How does a protein grip a patch of β-strands where charged and greasy side chains lie side by side? This site on the bacterial large ribosomal subunit protein bL17 mixes arginine, lysine and glutamate with leucine and isoleucine, and a binder has to accommodate them all. Ours is a nanobody, numbered sequentially along its chain. All the structures and binding outcomes here come from computation, not measurement.

The target is: MRHRKAGKKLSRNASHRRALLRNLVTELLRHGRIKTTLAKAKAMQSVAEKMITLGKRGDLHARRQALSFIQSKDMVHELFDTIAARYADRHGGYTRVLKLGQRQGDAAHIAIIELVEEK

The starting nanobody is: QVQLVESGGGLVQAGGSLRLSCAVSGRTFNIYAMGWFRQAPGKEREFVATIIGGVDYTLYADSVKGRFTISRDTAKNMVFLQMNSLKIEDTALYYCAVALKMAETVAELKTQYDYWGQGTQVTVSS

At the outset, the nanobody's CDR1 loop meets target Arg33 and Glu114, CDR2 covers Arg33, Ile34, Leu100 and Ile112, and CDR3 reaches Arg96, Leu100, Glu114 and Val116. Substitutions are always in the binder, and each mutant is compared with the best so far, the working design.

We begin with Asn30→Arg/Tyr32→Phe/Tyr57→Trp. Asn30 grazes target Glu117 and Lys119, Tyr32 lies against Arg33 and hydrogen-bonds to Glu114, and Tyr57 rests on Leu100 and Ile112. If all three are applied, predicted binding goes up, and this becomes the working design. Arg30 forms a salt bridge with target Glu117 and hydrogen-bonds to the backbone of Gly32 and Leu115, despite the positive Arg33 and Arg86 nearby. Phe32 keeps the Arg33 contact and Trp57 keeps Leu100. The arginine's new bonds are a plausible source of the gain, but its share is not isolated.

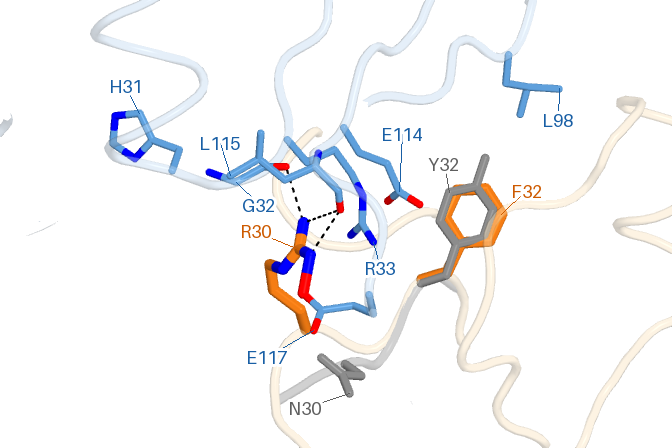
Asn30→Arg and Tyr32→Phe near target Gly32, Arg33, Glu114 and Glu117, with the old binder laid onto the new pose, old side chains gray, new ones orange and target residues blue. Dashes in these pictures mark polar contacts in a single prediction; the description keeps to bonds found in a majority of the models.

Phe29→Ser replaces a CDR1 ring that touches target Arg86 and Glu117. With it, the binder is expected to rank alongside the working design, so Phe29 stays. Serine makes no lasting contact, which suggests the ring contributes little.

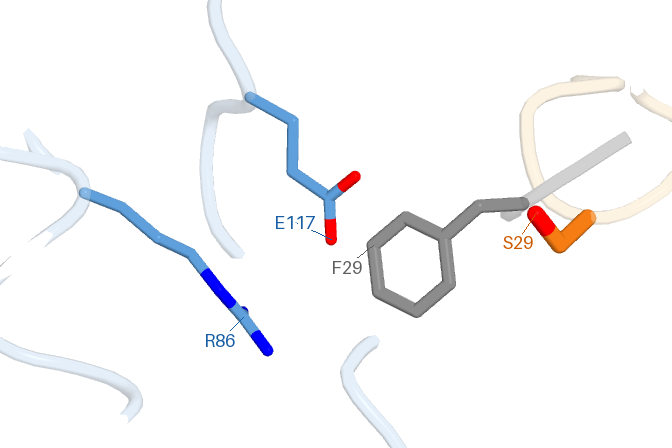
Phe29→Ser beside target Arg86 and Glu117.

Arg30→Ile/Phe32→Glu/Gly53→Glu alters the salt bridge to target Glu117, the ring on Arg33, and a CDR2 glycine whose backbone bonds to Arg33. For this mutant, predicted association is strongly disfavored, and no reliable pose emerges. Isoleucine cannot reproduce arginine's polar bonds, and Glu32 may sit uncomfortably near target Glu114, but the blame cannot be divided.

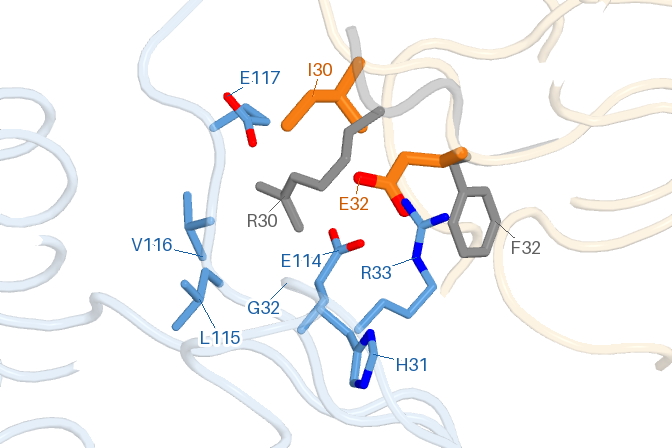
Arg30→Ile and Phe32→Glu laid onto the earlier pose, near target Arg33, Glu114 and Glu117.

Phe32→Ile changes only the ring lying on target Arg33. It is predicted to impair binding severely. Isoleucine just brushes Arg33 and Glu114, and the binder's Arg30 loses its bond to the Gly32 backbone. Greasiness alone seems insufficient: a flat aromatic face can lie along an arginine as a short, branched side chain cannot.

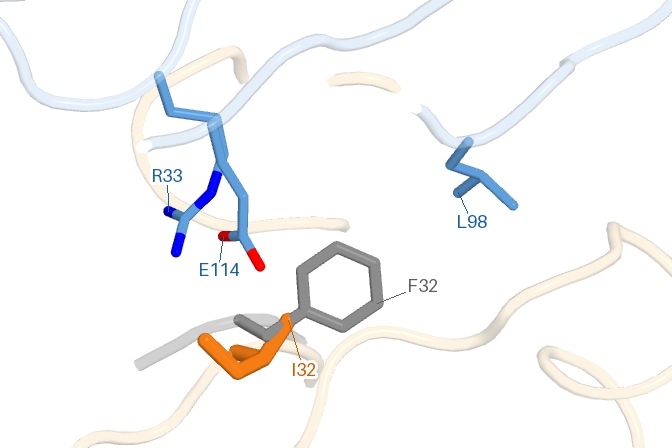
Phe32→Ile among target Arg33, Leu98 and Glu114.

Trp57→Tyr restores the original CDR2 residue over target Leu100. If it is applied, binding is expected to stay flat, and Trp57 is retained. Tyrosine covers Leu100 too, so either ring appears adequate, and the first mutant's gain more likely came from CDR1.

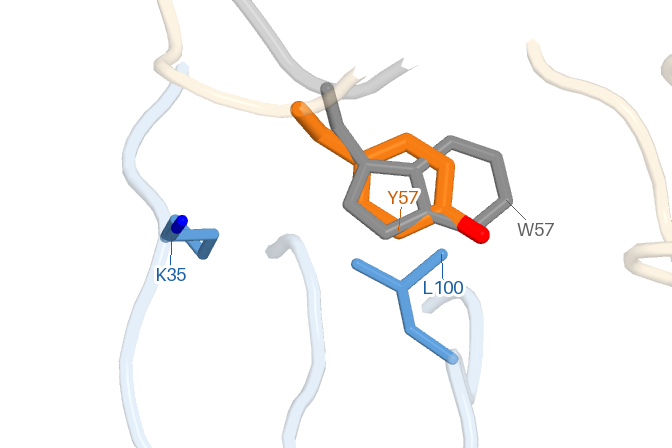
Trp57→Tyr near target Lys35 and Leu100.

In CDR3, Ala103→Pro replaces a methyl group that hardly reaches target Leu98. With proline, the binder is predicted to rank above the working design, and the substitution is carried forward. Pro103 presses against Leu98, and the binder's Val106 now does too. Proline plausibly adds nonpolar surface against the leucine while stiffening the loop.

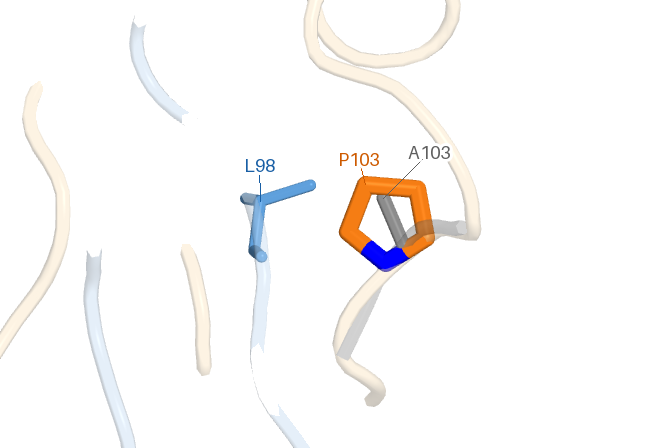
Ala103→Pro next to target Leu98.

Phe32→Leu/Trp57→Ala/Pro103→Leu involves three packing residues: Phe32 now touches target Arg33, Leu98 and Glu114, Trp57 covers Leu100, and Pro103 meets Leu98. For this combination, modelled association is heavily disfavored, with no trustworthy pose. Removing two aromatic rings and the proline's constraint may cost too much fit, although any one change could dominate.

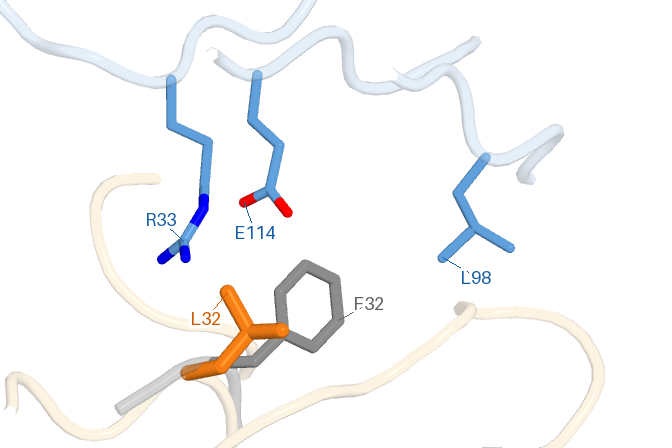
Phe32→Leu laid onto the earlier pose, among target Arg33, Leu98 and Glu114.

Phe32→Tyr/Trp57→Tyr/Met102→Gln swaps the rings on target Arg33 and Leu100, along with a CDR3 methionine that spans Arg96, Val97, Leu98, Ile112 and Glu114. The trio is expected to impair binding. Gln102 hydrogen-bonds to Glu114 and still touches Arg96, but leaves the three hydrophobic residues, and Tyr32 also loses Leu98. The binder's Glu104 gains a salt bridge to Arg96. New polar bonds apparently fail to repay the lost nonpolar packing.

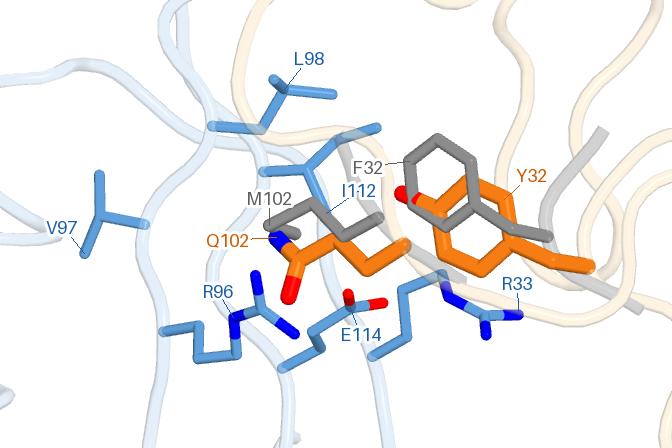
Met102→Gln and Phe32→Tyr near target Arg33, Arg96, Val97, Leu98, Ile112 and Glu114.

Next comes Arg30→Asn/Ile31→Tyr/Met102→Glu. Arg30 pairs with target Glu117, Ile31 makes a backbone bond to Arg33, and Met102 lies across the strands around Leu98. If these are applied, predicted binding drops sharply, and the binder cannot be placed with confidence. Losing a salt bridge while putting a negative charge near hydrophobic residues and target Glu114 could explain it.

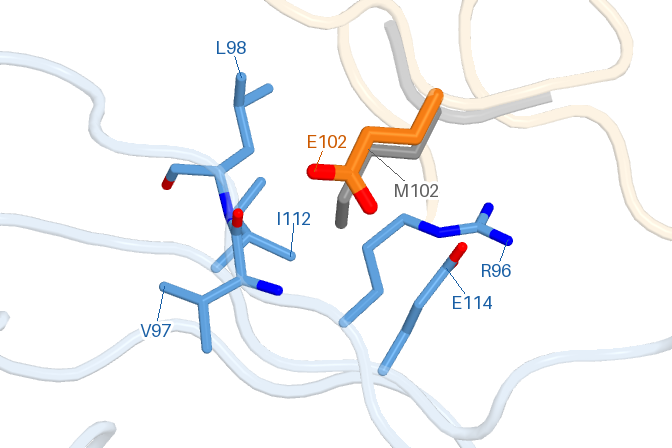
Met102→Glu laid onto the earlier pose, near target Arg96, Val97, Leu98, Ile112 and Glu114.

Ile31→Arg/Phe32→Ala/Gly54→Phe works around target Arg33, which Ile31 bonds through its backbone, Phe32 lies against and Gly54 skims. With these, the binder is predicted to rank far below the working design. Arg31 takes over the Glu117 salt bridge from Arg30, and Phe54 meets target His31 and Arg33, but Ala32 holds on to nothing. The missing ring is the leading suspect, given the result with isoleucine there.

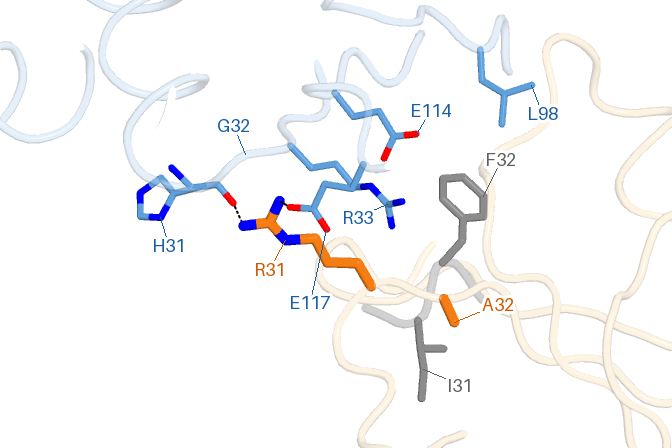
Ile31→Arg and Phe32→Ala near target His31, Arg33, Leu98, Glu114 and Glu117.

Gly53→Asn adds a side chain where the binder's backbone hydrogen-bonds to target Arg33. For this mutant, predicted association is on par with the working design, which keeps its glycine. The backbone bond survives, while the binder's Val106 slips off Leu98 and Leu100. There seems to be room for the amide, but no reward.

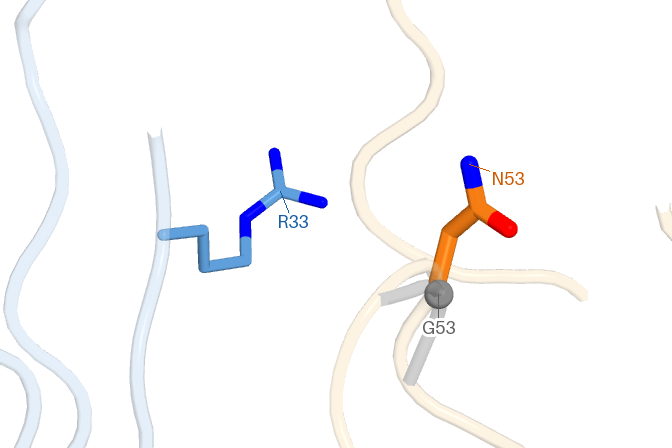
Gly53→Asn beside target Arg33.

Gly53→Val puts a branched, nonpolar group at the same spot by target Arg33. It is predicted to improve binding, and joins the working design. Valine keeps the same backbone bond, and the contacts do not explain the gain. It may restrict CDR2 to a useful shape in a way that glycine and asparagine do not.

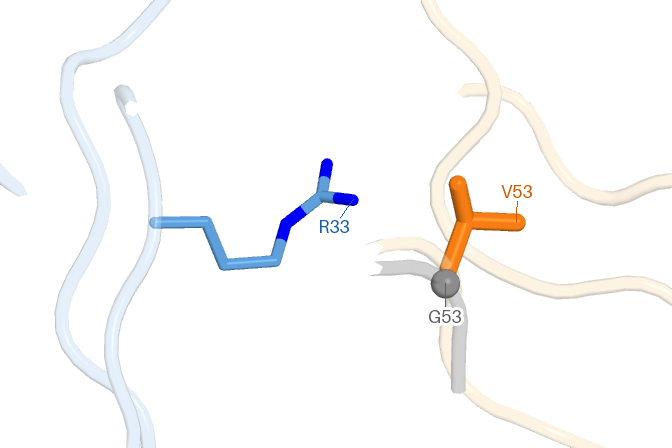
Gly53→Val beside target Arg33.

In Phe32→Tyr/Trp57→Tyr/Met102→Pro, the outgoing residues are the ring on target Arg33, Leu98 and Glu114, the tryptophan now on Lys35 and Leu100, and the wide-reaching methionine. If these are applied, binding is predicted to go down. Tyr32 hydrogen-bonds to Glu114 but loses Leu98, Tyr57 keeps only Leu100, and Pro102 touches only Arg96. The binder's Arg30 also gives up a salt bridge it had acquired with Glu114. Lost methionine packing is a likely cost, though the tyrosines may contribute.

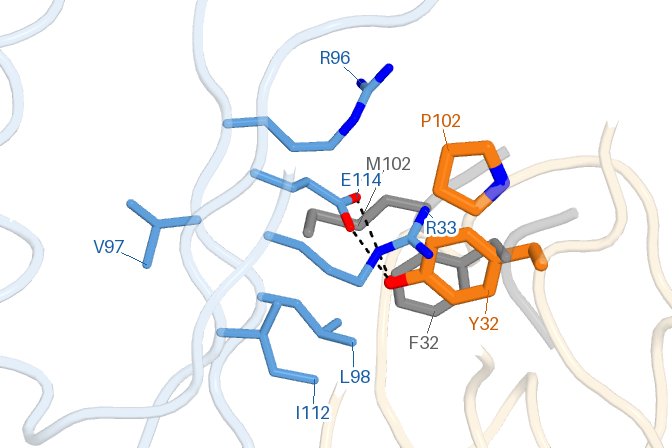
Phe32→Tyr and Met102→Pro near target Arg33, Arg96, Val97, Leu98, Ile112 and Glu114.

Arg27→Lys/Phe32→Glu/Leu109→Ile combines conservative swaps at two positions lacking steady target contact with a change to the ring on Arg33, Leu98 and Glu114. With them, the binder is expected to rank far below the working design, and has no dependable pose. Glu32 is the probable cause: it might pair with Arg33, but it removes the aromatic face and brings a negative charge toward Glu114.

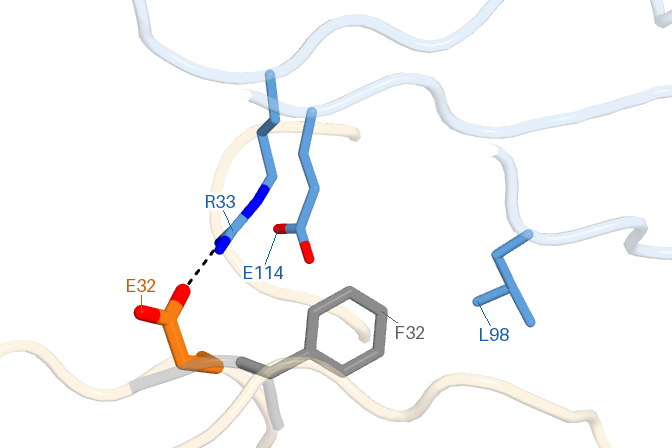
Phe32→Glu laid onto the earlier pose, among target Arg33, Leu98 and Glu114.

Val55→Trp enlarges a CDR2 residue nestled among target Arg33, Ile34, Lys35 and Ile112. For this mutant, computed association is strongly disfavored. Tryptophan touches the same four residues, but the binder's Val53 loses its backbone bond to Arg33, and Arg30 loses its bonds to the Gly32 and Leu115 backbone. The bulky ring probably nudges both loops out of register.

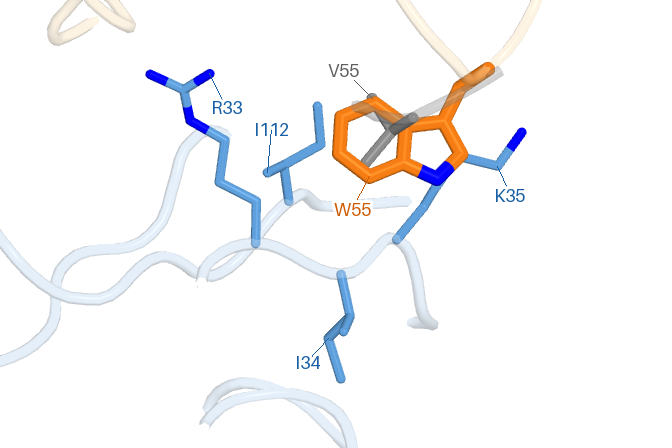
Val55→Trp among target Arg33, Ile34, Lys35 and Ile112.

The best design overall carries Asn30→Arg/Tyr32→Phe/Gly53→Val/Tyr57→Trp/Ala103→Pro. It is predicted to bind far better than the starting nanobody, with a confidently modelled interface.

Its sequence is: QVQLVESGGGLVQAGGSLRLSCAVSGRTFRIFAMGWFRQAPGKEREFVATIIVGVDWTLYADSVKGRFTISRDTAKNMVFLQMNSLKIEDTALYYCAVALKMPETVAELKTQYDYWGQGTQVTVSS

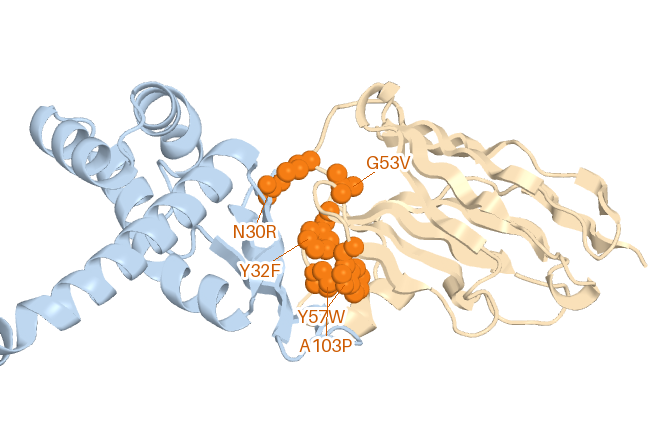
The final complex, with the target pale blue, the binder pale orange and side chains that differ from the start shown as orange spheres.

So what does this target want? The predictions favor an aromatic ring at binder position 32, with phenylalanine lying against target Arg33, Leu98 and Glu114. They favor covering the hydrophobic patch around Leu98, Leu100 and Ile112 with Pro103, either tryptophan or tyrosine at 57, and a long nonpolar residue like Met102, although 102 was never changed alone. At the rim, Arg30 appears well suited to target Glu114, Glu117 and the exposed backbone nearby. The predictions also prefer valine at 53, and a compact side chain at 55 that leaves the backbone hydrogen bonds along the Arg33 strand intact.

The predictions argue against small, aliphatic or acidic residues at 32 and against tryptophan's bulk at 55. More tentatively, they discourage polar residues or proline at 102, and trading close nonpolar packing for an extra hydrogen bond.